# Case Study: A Minibinder for a Bacterial Ribosomal Protein Acetyltransferase

The target is [ribosomal protein bS18]-alanine N-acetyltransferase from Eubacteriales, an enzyme that acetylates a protein of the small ribosomal subunit. The binder is a minibinder of 80 residues. Every structure and every outcome below was computed; nothing was measured in a laboratory.

Target sequence: MIRRAEEGDIGGITELEHSALLHPWDIGDIERLVSSEGKNALVYEEDGAIVGYIGYSLVLDEAEIGNICVLDRYRRRGIASSLLDAVGEDLRRRGVATVFLEVEDGNDPAKALYLKKGFEVISVRRDYYGAGRDAHIMRWIL

Starting binder: MRRRYRVAVFLEAKYPGGPPRPVRLEELSPDELAAVEALVERAVEALERNPDADEVAMMERIYFPDPKRHVRVVVRVERE

This is the structural model for those sequences.
């Protein structure tokens, strides 16, 4: 089930990032997401464990998705899709009009998911993640 | 008479794959600083063109390949 992240979840979220990302955010950055006003992280909990999470930020009527992580053995169950739906609902209630994210050009599964949700590519940042590793900047108008 | 304005600028930088973090004006590249100054000018001009408004806020996400990061800029201009 999806719920807001709490301080007790920081360890689980950190483990998720290390399992899913080459360059995970450090624990202090995760703490800031969870402890911020509004608590800008959601977790997907199953069987008493955190199996997915999404972090985000808001300024005025804009938001930006940080990281979305799902445990490898829990992939292909729609967890990332459900987390995005929940964030969209939260952001609409908070008056957000526009959501941004950045995704590597070669990450076709993530791009397909974002396109399906209504994100559109608005820019390409060449060599953003390193030589030959471009980023697509995507925008979702809520 | 000349209107007095209070200008506030809030800045965050986001490096590839990393979290957004506050950044100070003196840490901006020349190109980034010029973009911030242009946004301030546009915000002041918008407020000057709307005598019924007491304030304006503008926000931009700016990007230059060097130092290869996004900067989110929020400018608030208020009449005093």
């Amino acid at each position: 089930m999806i719920r807001r992240a709490e301080e007790g979840d920081i360890g689980g979220i950190t483990e998720l990032e290390h399992s899913a990302l080459l360059h995970p955010w450090d624990i202090g950055d995760i703490e800031r997401l969870v402890s911020s006003e509004g608590k800008n992280a959601l977790v997907y909990e199953e069987d008493g464990a955190i199996v997915g999470y999404i972090g985000y930020s808001l300024v005025l009527d804009e938001a930006e998705i940080g990281n979305i992580c799902v445990l490898d053995r829990y992939r292909r169950r729609g967890i990332a899709s459900s987390l995005l739906d929940a964030v969209g609902e939260d952001l609409r209630r908070r008056g957000v009009a526009t959501v941004f994210l950045e995704v590597e050009d070669g990450n076709d599964p993530a791009k397909a998911l974002y396109l399906k949700k209504g994100f559109e590519v608005i820019s390409v940042r060449r060599d953003y993640y390193g030589a030959g590793r471009d980023a697509h900047i995507m925008r979702w108008i809520l | 008479m000349r209107r007095r304005y209070r200008v506030a600028v809030f800045l965050e930088a986001k490096y590839p794959g990393g979290p957004p973090r506050p950044v100070r004006l003196e840490e901006l590249s020349p190109d980034e600083l010029a973009a911030v100054e242009a946004l301030v000018e546009r915000a002041v001009e918008a407020l000057e063109r709307n005598p019924d408004a007491d304030e304006v806020a503008m926000m931009e996400r700016i990007y230059f390949p060097d130092p290869k990061r996004h900067v989110r800029v929020v400018v608030r201009v208020e009449r005093e």

## The site

The target's site mixes charge with exposed aromatic and aliphatic surface. Its strands present three acids, Glu62, Glu64 and Glu102, beside Val59, Phe100, Arg125 and Ile137. Around them lie Trp25, Asp26 and Asp29 on one side, Leu60 on another, and the loop residues Asp127, Tyr128 and Tyr129.

The starting binder met this surface with two strands, a proline-rich loop and a third strand. Its Lys14 and Arg61 faced the target's acids, its Arg21 paired with Asp29, and its Pro16 and Tyr63 lay against Tyr128. Each variant was compared with the working design, the best so far.

## Lysine 68 to glutamate, with arginine 76 to isoleucine

The binder's Lys68, in a loop, hydrogen-bonded to the backbone of the target's Asp127 and rested on Tyr128. Arg76, on the third strand, made only slight contact with Leu60. The double variant was inferior by the score, so the starting binder remained the working design. Glu68 kept Tyr128 but lost Asp127, and Ile76 found no lasting partner. A negative side chain near Asp127 probably invited repulsion, though the pair was not separated.

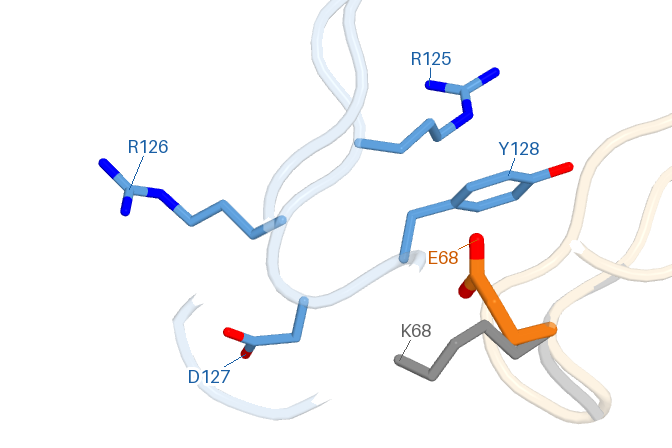
Lysine 68 to glutamate, with the old side chain in gray, the new one in orange and the target's Arg125, Arg126, Asp127 and Tyr128 in blue. Dashes in these pictures mark polar contacts in a single prediction; the description keeps to bonds found in a majority of the models.

## Methionine 59 to proline, with histidine 70 to glutamine

Met59, on the binder's second strand, covered the target's Val59, Leu60 and Glu62. His70, on the third strand, hydrogen-bonded to Tyr128. With both swaps the variant was superior by the score, and it became the working design. Pro59 still touched Leu60 and Glu62, while Gln70 now hydrogen-bonded to Glu64 and Arg125. An amide can pair with either charge, which may have helped, but the two swaps cannot be credited separately.

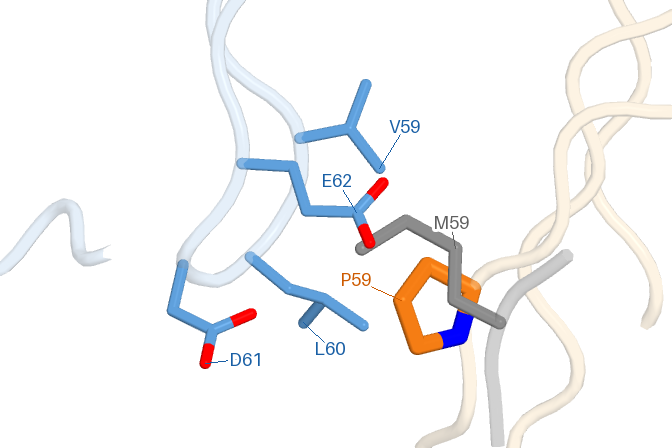
Methionine 59 to proline, beside the target's Val59, Leu60, Asp61 and Glu62.

## Lysine 14 to leucine

Lys14, on the binder's first strand, lay against the target's Glu64 and formed a salt bridge with Glu102. By the score this variant was far inferior, and the working design was kept. Leu14 retained only a hydrogen bond from its backbone to Tyr128. Leucine has no charge to offer the two acids, the likeliest reason for the loss.

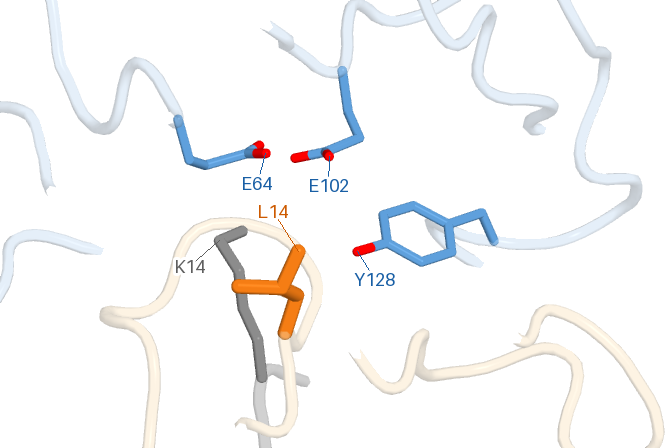
Lysine 14 to leucine, with the target's Glu64, Glu102 and Tyr128.

## Proline 19 to asparagine, with arginine 61 to tryptophan

Pro19, in the binder's loop, sat against the target's Trp25 and Asp29. Arg61, on the second strand, bridged to Glu64 and covered Phe100, with Arg125 close by. The modelled interaction became much weaker, and neither swap was carried forward. The prediction no longer placed the binder with confidence, so new contacts cannot be read. Tryptophan's lack of positive charge may have mattered, but the share of each swap is unknown.

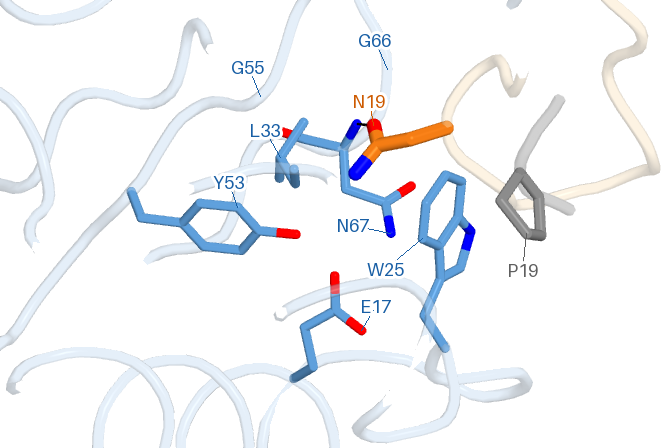
Proline 19 to asparagine, with target residues including Trp25, Leu33, Tyr53 and Asn67.

## Lysine 68 to glutamine, with valine 74 to leucine

The binder's Lys68 still held the backbone of Asp127 and touched Tyr128. Val74, on the third strand, lay on the target's Val59 and Leu60. This pair scored far inferior, leaving the working design in place. Gln68 bonded to the backbones of both Asp127 and Tyr128, and Leu74 kept both of its neighbors. The local contacts therefore do not explain the drop; elsewhere, Arg21 lost its salt bridge with Asp26.

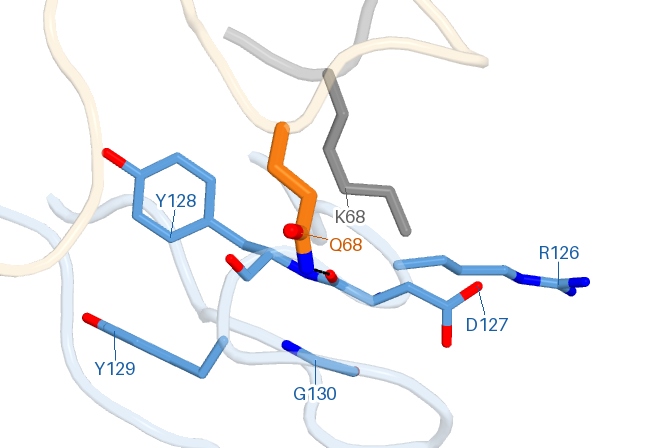
Lysine 68 to glutamine, near the target's Arg126, Asp127, Tyr128, Tyr129 and Gly130.

## Arginine 21 to leucine

Arg21, in the binder's loop, formed salt bridges with the target's Asp26 and Asp29, despite the like charge of Arg32 nearby. Replacing it gave a far inferior score, and arginine stayed. Leu21 made only slight contact with Asp29 and Arg32. An uncharged side chain cannot pair with the two aspartates, which probably accounts for much of the loss.

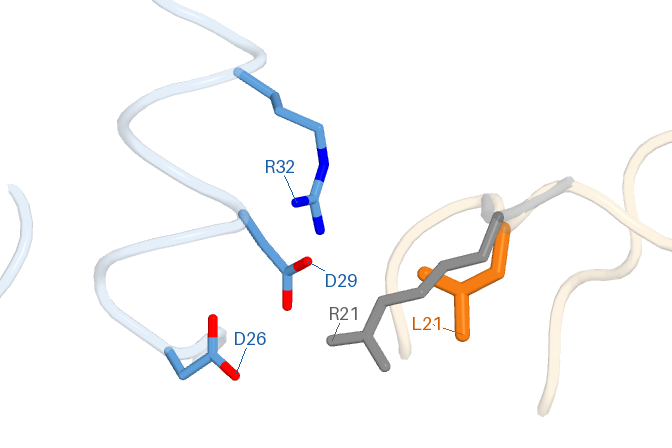
Arginine 21 to leucine, facing the target's Asp26, Asp29 and Arg32.

## Proline 16 to valine, with tyrosine 63 to valine

The binder's Pro16, in the loop, rested on the target's Tyr128 and Tyr129, while Tyr63, on the second strand, covered Arg125 and Tyr128. The modelled interaction weakened greatly, and both original residues were retained. No trustworthy placement emerged, so the valines' contacts are unknown. Losing an aromatic ring beside Tyr128 may have contributed, but the swaps were made together.

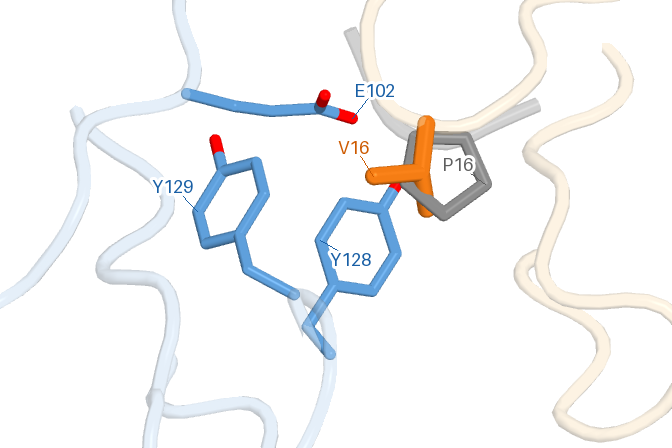
Proline 16 to valine, with the target's Glu102, Tyr128 and Tyr129.

## Proline 20 to valine, with arginine 61 to threonine

Pro20, in the binder's loop, only grazed the target's Trp25. Arg61 held Glu64 through a salt bridge and lay over Phe100. The variant was far inferior by the score, and the working design went on unchanged. Its predicted placement was too uncertain to interpret. Threonine is short and uncharged, so it could not replace arginine's pairing with Glu64; whether proline 20 also mattered remains open.

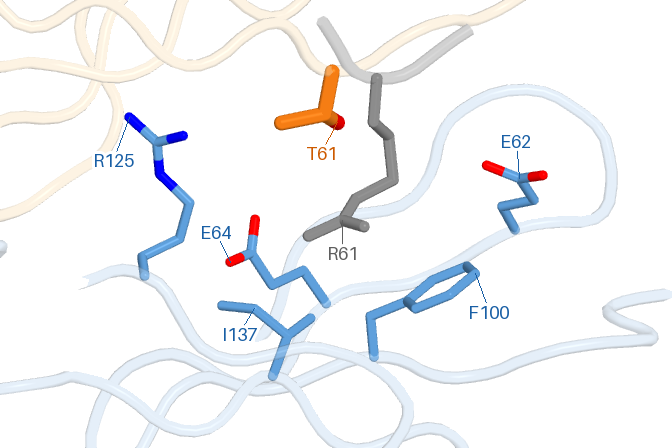
Arginine 61 to threonine, amid the target's Glu62, Glu64, Phe100, Arg125 and Ile137.

## Valine 74 to isoleucine

Val74, on the binder's third strand, touched the target's Val59 and Leu60. This small enlargement was inferior by the score, though not drastically, and valine was kept. Ile74 met the same two residues, and no other contact changed. The contacts offer no explanation; the extra carbon may simply have fitted less well.

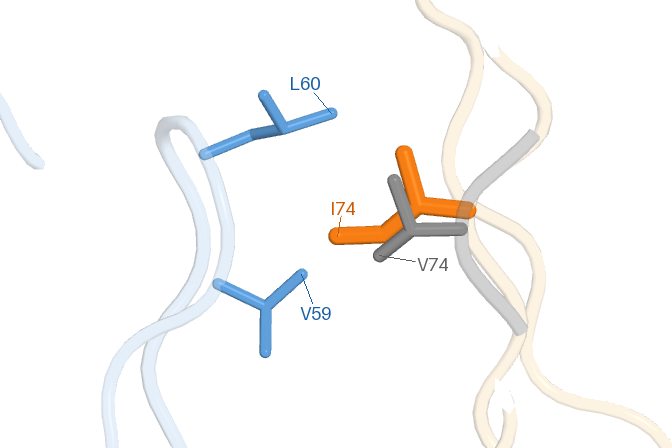
Valine 74 to isoleucine, against the target's Val59 and Leu60.

## Tyrosine 63 to valine, with lysine 68 to glutamine

The binder's Tyr63 covered the target's Arg125 and Tyr128; Lys68 bonded to the backbone of Asp127 and touched Tyr128. Together the swaps produced a far weaker modelled interaction, and neither entered the working design. Val63 kept Arg125 but not Tyr128, whereas Gln68 bonded to the backbones of Asp127 and Tyr128. Valine's smaller, nonaromatic side chain plausibly cost contact, though the result belongs to the pair.

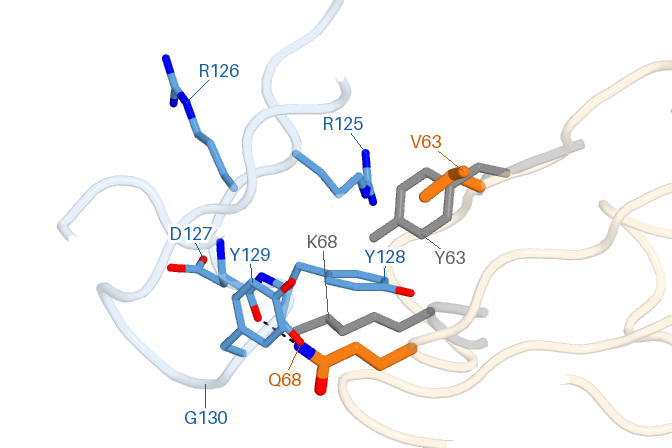
Tyrosine 63 to valine and lysine 68 to glutamine, with the target's Arg125 to Gly130 region.

## Arginine 21 to tyrosine, with tyrosine 63 to phenylalanine

Arg21 bridged to the target's Asp26 and Asp29, and the binder's Tyr63 lay on Arg125 and Tyr128. By the score the variant was far inferior, so both originals stayed. The binder shifted on the target. Phe63 kept its two neighbors, but Tyr21 found no stable contact. Tyrosine's lack of positive charge is a likely factor, consistent with the leucine result at position 21, although phenylalanine's effect was not isolated.

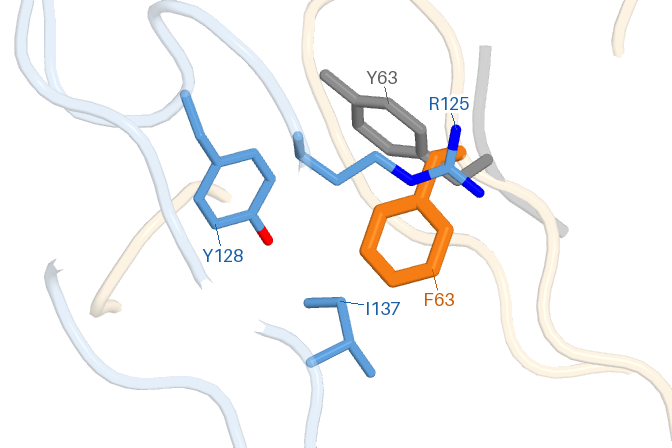
Tyrosine 63 to phenylalanine, with the target's Arg125, Tyr128 and Ile137.

## Glycine 18 to arginine, with arginine 61 to lysine

Gly18, in the binder's loop, was only marginally in contact with the target's Trp25. Arg61 paired with Glu64 and covered Phe100. The score fell far below that of the working design, which was retained. Again the model gave no dependable placement. Lysine preserves the positive charge, so loss of charge at position 61 cannot be the reason; a large side chain replacing glycine may have disturbed the loop.

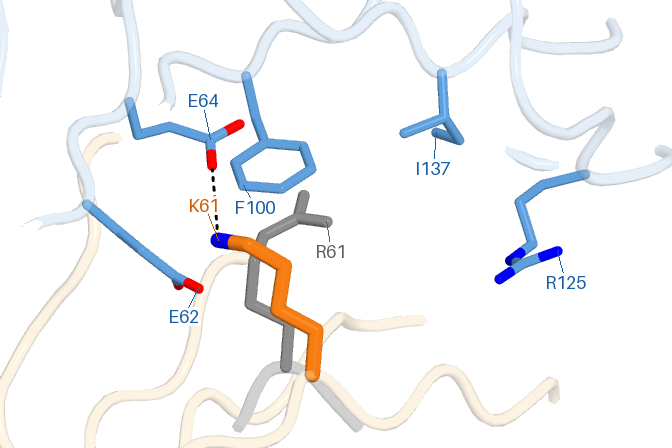
Arginine 61 to lysine, with the target's Glu62, Glu64, Phe100, Arg125 and Ile137.

## Lysine 14 to histidine

The binder's Lys14 touched the target's Glu64 and formed its salt bridge with Glu102. Histidine here was far inferior by the score, and lysine remained. His14 still lay on Glu64, and its backbone hydrogen-bonded to Tyr128, but the bridge to Glu102 was gone. Histidine is mostly neutral near physiological pH, so it probably answers these acids less well than lysine.

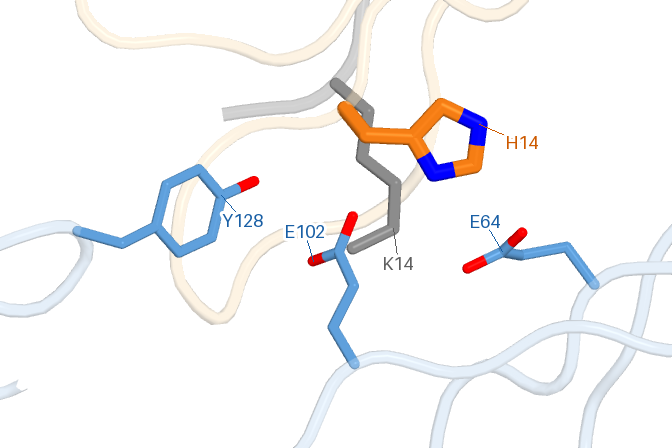
Lysine 14 to histidine, with the target's Glu64, Glu102 and Tyr128.

## Arginine 72 to leucine

Arg72, on the binder's third strand, lay on the target's Val59, hydrogen-bonded to Ser57 and formed a salt bridge with Glu64. The variant was superior by the score, and Leu72 joined Pro59 and Gln70 in the working design. It kept Val59 and gave up both polar contacts, while Lys14 and Arg61 gained salt bridges with Glu64 and Glu62. A nonpolar side chain probably suits Val59 better than a charged one.

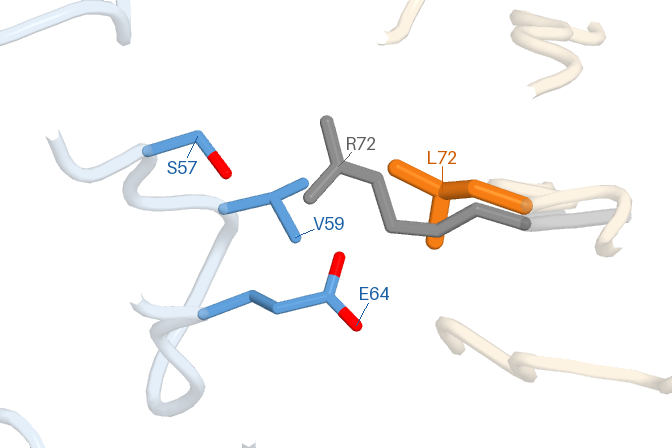
Arginine 72 to leucine, with the target's Ser57, Val59 and Glu64.

## Proline 59 to lysine

Pro59, on the binder's second strand, rested on the target's Leu60 and Glu62. With lysine there, the modelled interaction became far weaker, and proline was retained. Lys59 kept both neighbors and even added salt bridges with Asp61 and Glu62, while the binder's Ala57 lost Leu60. The added contacts do not explain the poor result; they show that more salt bridges need not mean a better prediction.

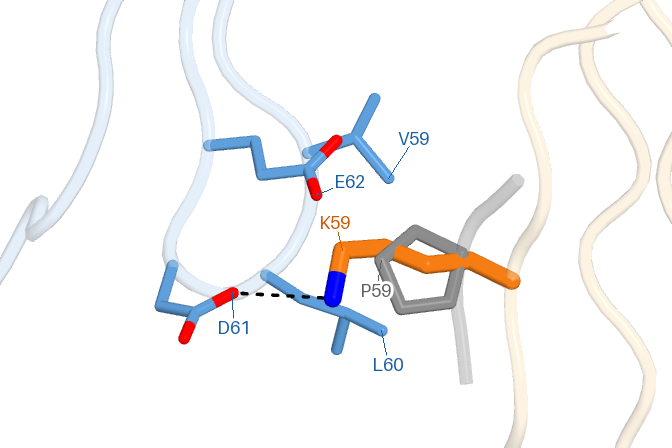
Proline 59 to lysine, near the target's Val59, Leu60, Asp61 and Glu62.

## Proline 16 to phenylalanine

The binder's Pro16 sat in the loop against the target's Tyr128 and Tyr129. Phenylalanine scored far inferior, and proline stayed in the working design. The whole binder moved, Phe16 settled on no part of the target, and Arg21 lost Asp26. The larger ring was probably too bulky for the space proline had occupied.

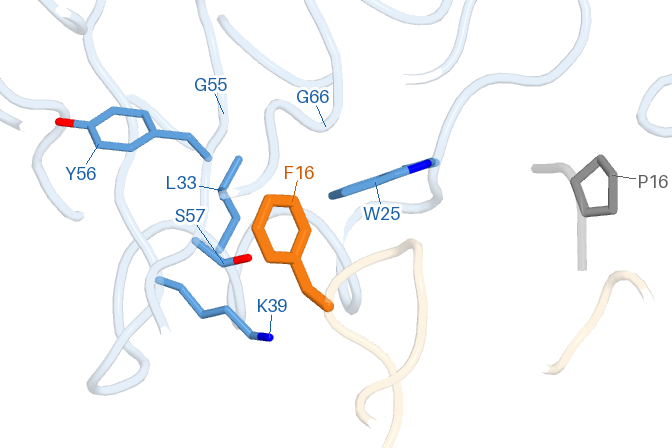
Proline 16 to phenylalanine, with the old binder laid onto the new pose and target residues including Trp25, Leu33, Lys39 and Tyr56.

## Proline 59 to tryptophan, with glutamine 70 to tyrosine

Pro59 touched the target's Leu60 and Glu62, and Gln70, on the binder's third strand, hydrogen-bonded to Glu64. The pair was far inferior by the score, so neither swap was kept. Trp59 gained Asp61 and a hydrogen bond to Glu62; Tyr70 held Glu64 and covered it more fully. Yet Arg61 lost its bridge to Glu64. Two larger side chains may have disturbed their surroundings, but the gains and losses do not settle the cause.

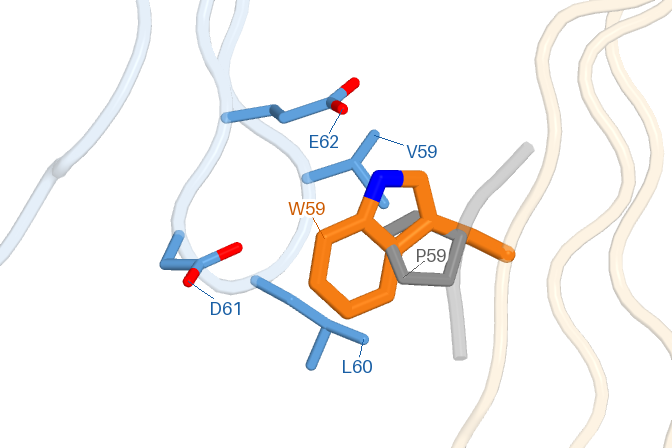
Proline 59 to tryptophan, with the target's Val59, Leu60, Asp61 and Glu62.

## Arginine 61 to valine

Arg61, on the binder's second strand, now bridged to both Glu62 and Glu64 of the target and lay on Phe100. This single swap was far inferior by the score, and arginine was kept. Val61 made only faint contact with Arg125, and Leu72 lost Val59. Valine is too short and uncharged to pair with the glutamates, the likely source of the weakening.

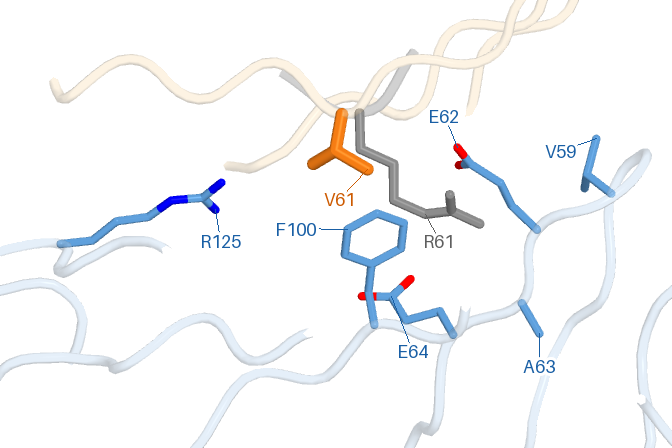
Arginine 61 to valine, with the target's Val59, Glu62, Ala63, Glu64, Phe100 and Arg125.

## Arginine 21 to tyrosine, with glutamine 70 to aspartate

The binder's Arg21 paired with the target's Asp26 and Asp29, and Gln70 hydrogen-bonded to Glu64. The modelled interaction was much weaker with both swaps, and the working design stood. The binder could not be placed reliably. Aspartate would bring negative charge toward Glu64, and tyrosine would remove positive charge near two aspartates; either could have hurt.

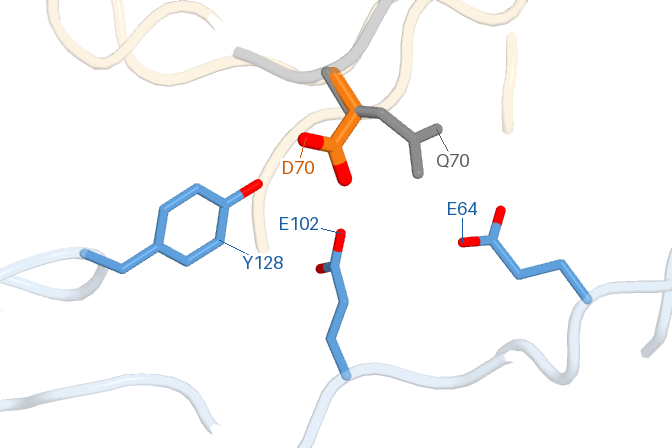
Glutamine 70 to aspartate, with the variant laid onto the earlier design's pose beside the target's Glu64, Glu102 and Tyr128.

## The final design

The best design carried three swaps from the start: methionine 59 to proline, histidine 70 to glutamine and arginine 72 to leucine. It was far superior to the starting binder by the score, with a confidently predicted interface.

Final binder: MRRRYRVAVFLEAKYPGGPPRPVRLEELSPDELAAVEALVERAVEALERNPDADEVAMPERIYFPDPKRQVLVVVRVERE

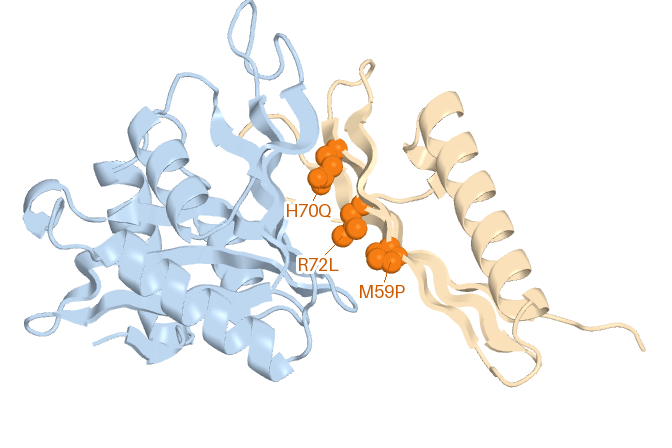
The whole final complex, with the target in pale blue, the binder in pale orange and the side chains that differ from the start as orange spheres.

## What this target wants from a binder

The predictions favor positive charge where the target is acidic. Lysine at 14 serves Glu64 and Glu102, and both leucine and histidine there were far inferior. Arginine at 21 serves Asp26 and Asp29; leucine alone failed to replace it, and tyrosine fared poorly in two pairs. Arginine at 61 serves Glu62 and Glu64, and valine alone was a poor substitute. Tryptophan, threonine and lysine also did badly there, but always beside another swap.

Against the aliphatic patch, they favor modest nonpolar side chains: leucine at 72 on Val59, and valine at 74, where isoleucine was inferior. Proline at 59 arrived together with glutamine at 70, so its own benefit is unproven, but lysine in its place was far inferior despite new salt bridges.

Beside Tyr128, the predictions favor compact proline at 16 over phenylalanine. Tyrosine at 63 and lysine at 68 look worth keeping, though their replacements were tested only in pairs. The same doubt covers glutamine 70, where tyrosine and aspartate were tried, and the loop residues Gly18, Pro19 and Pro20. What to avoid, then, is losing positive charge opposite the acids, adding bulk at position 16, and counting contacts as proof of a better interface.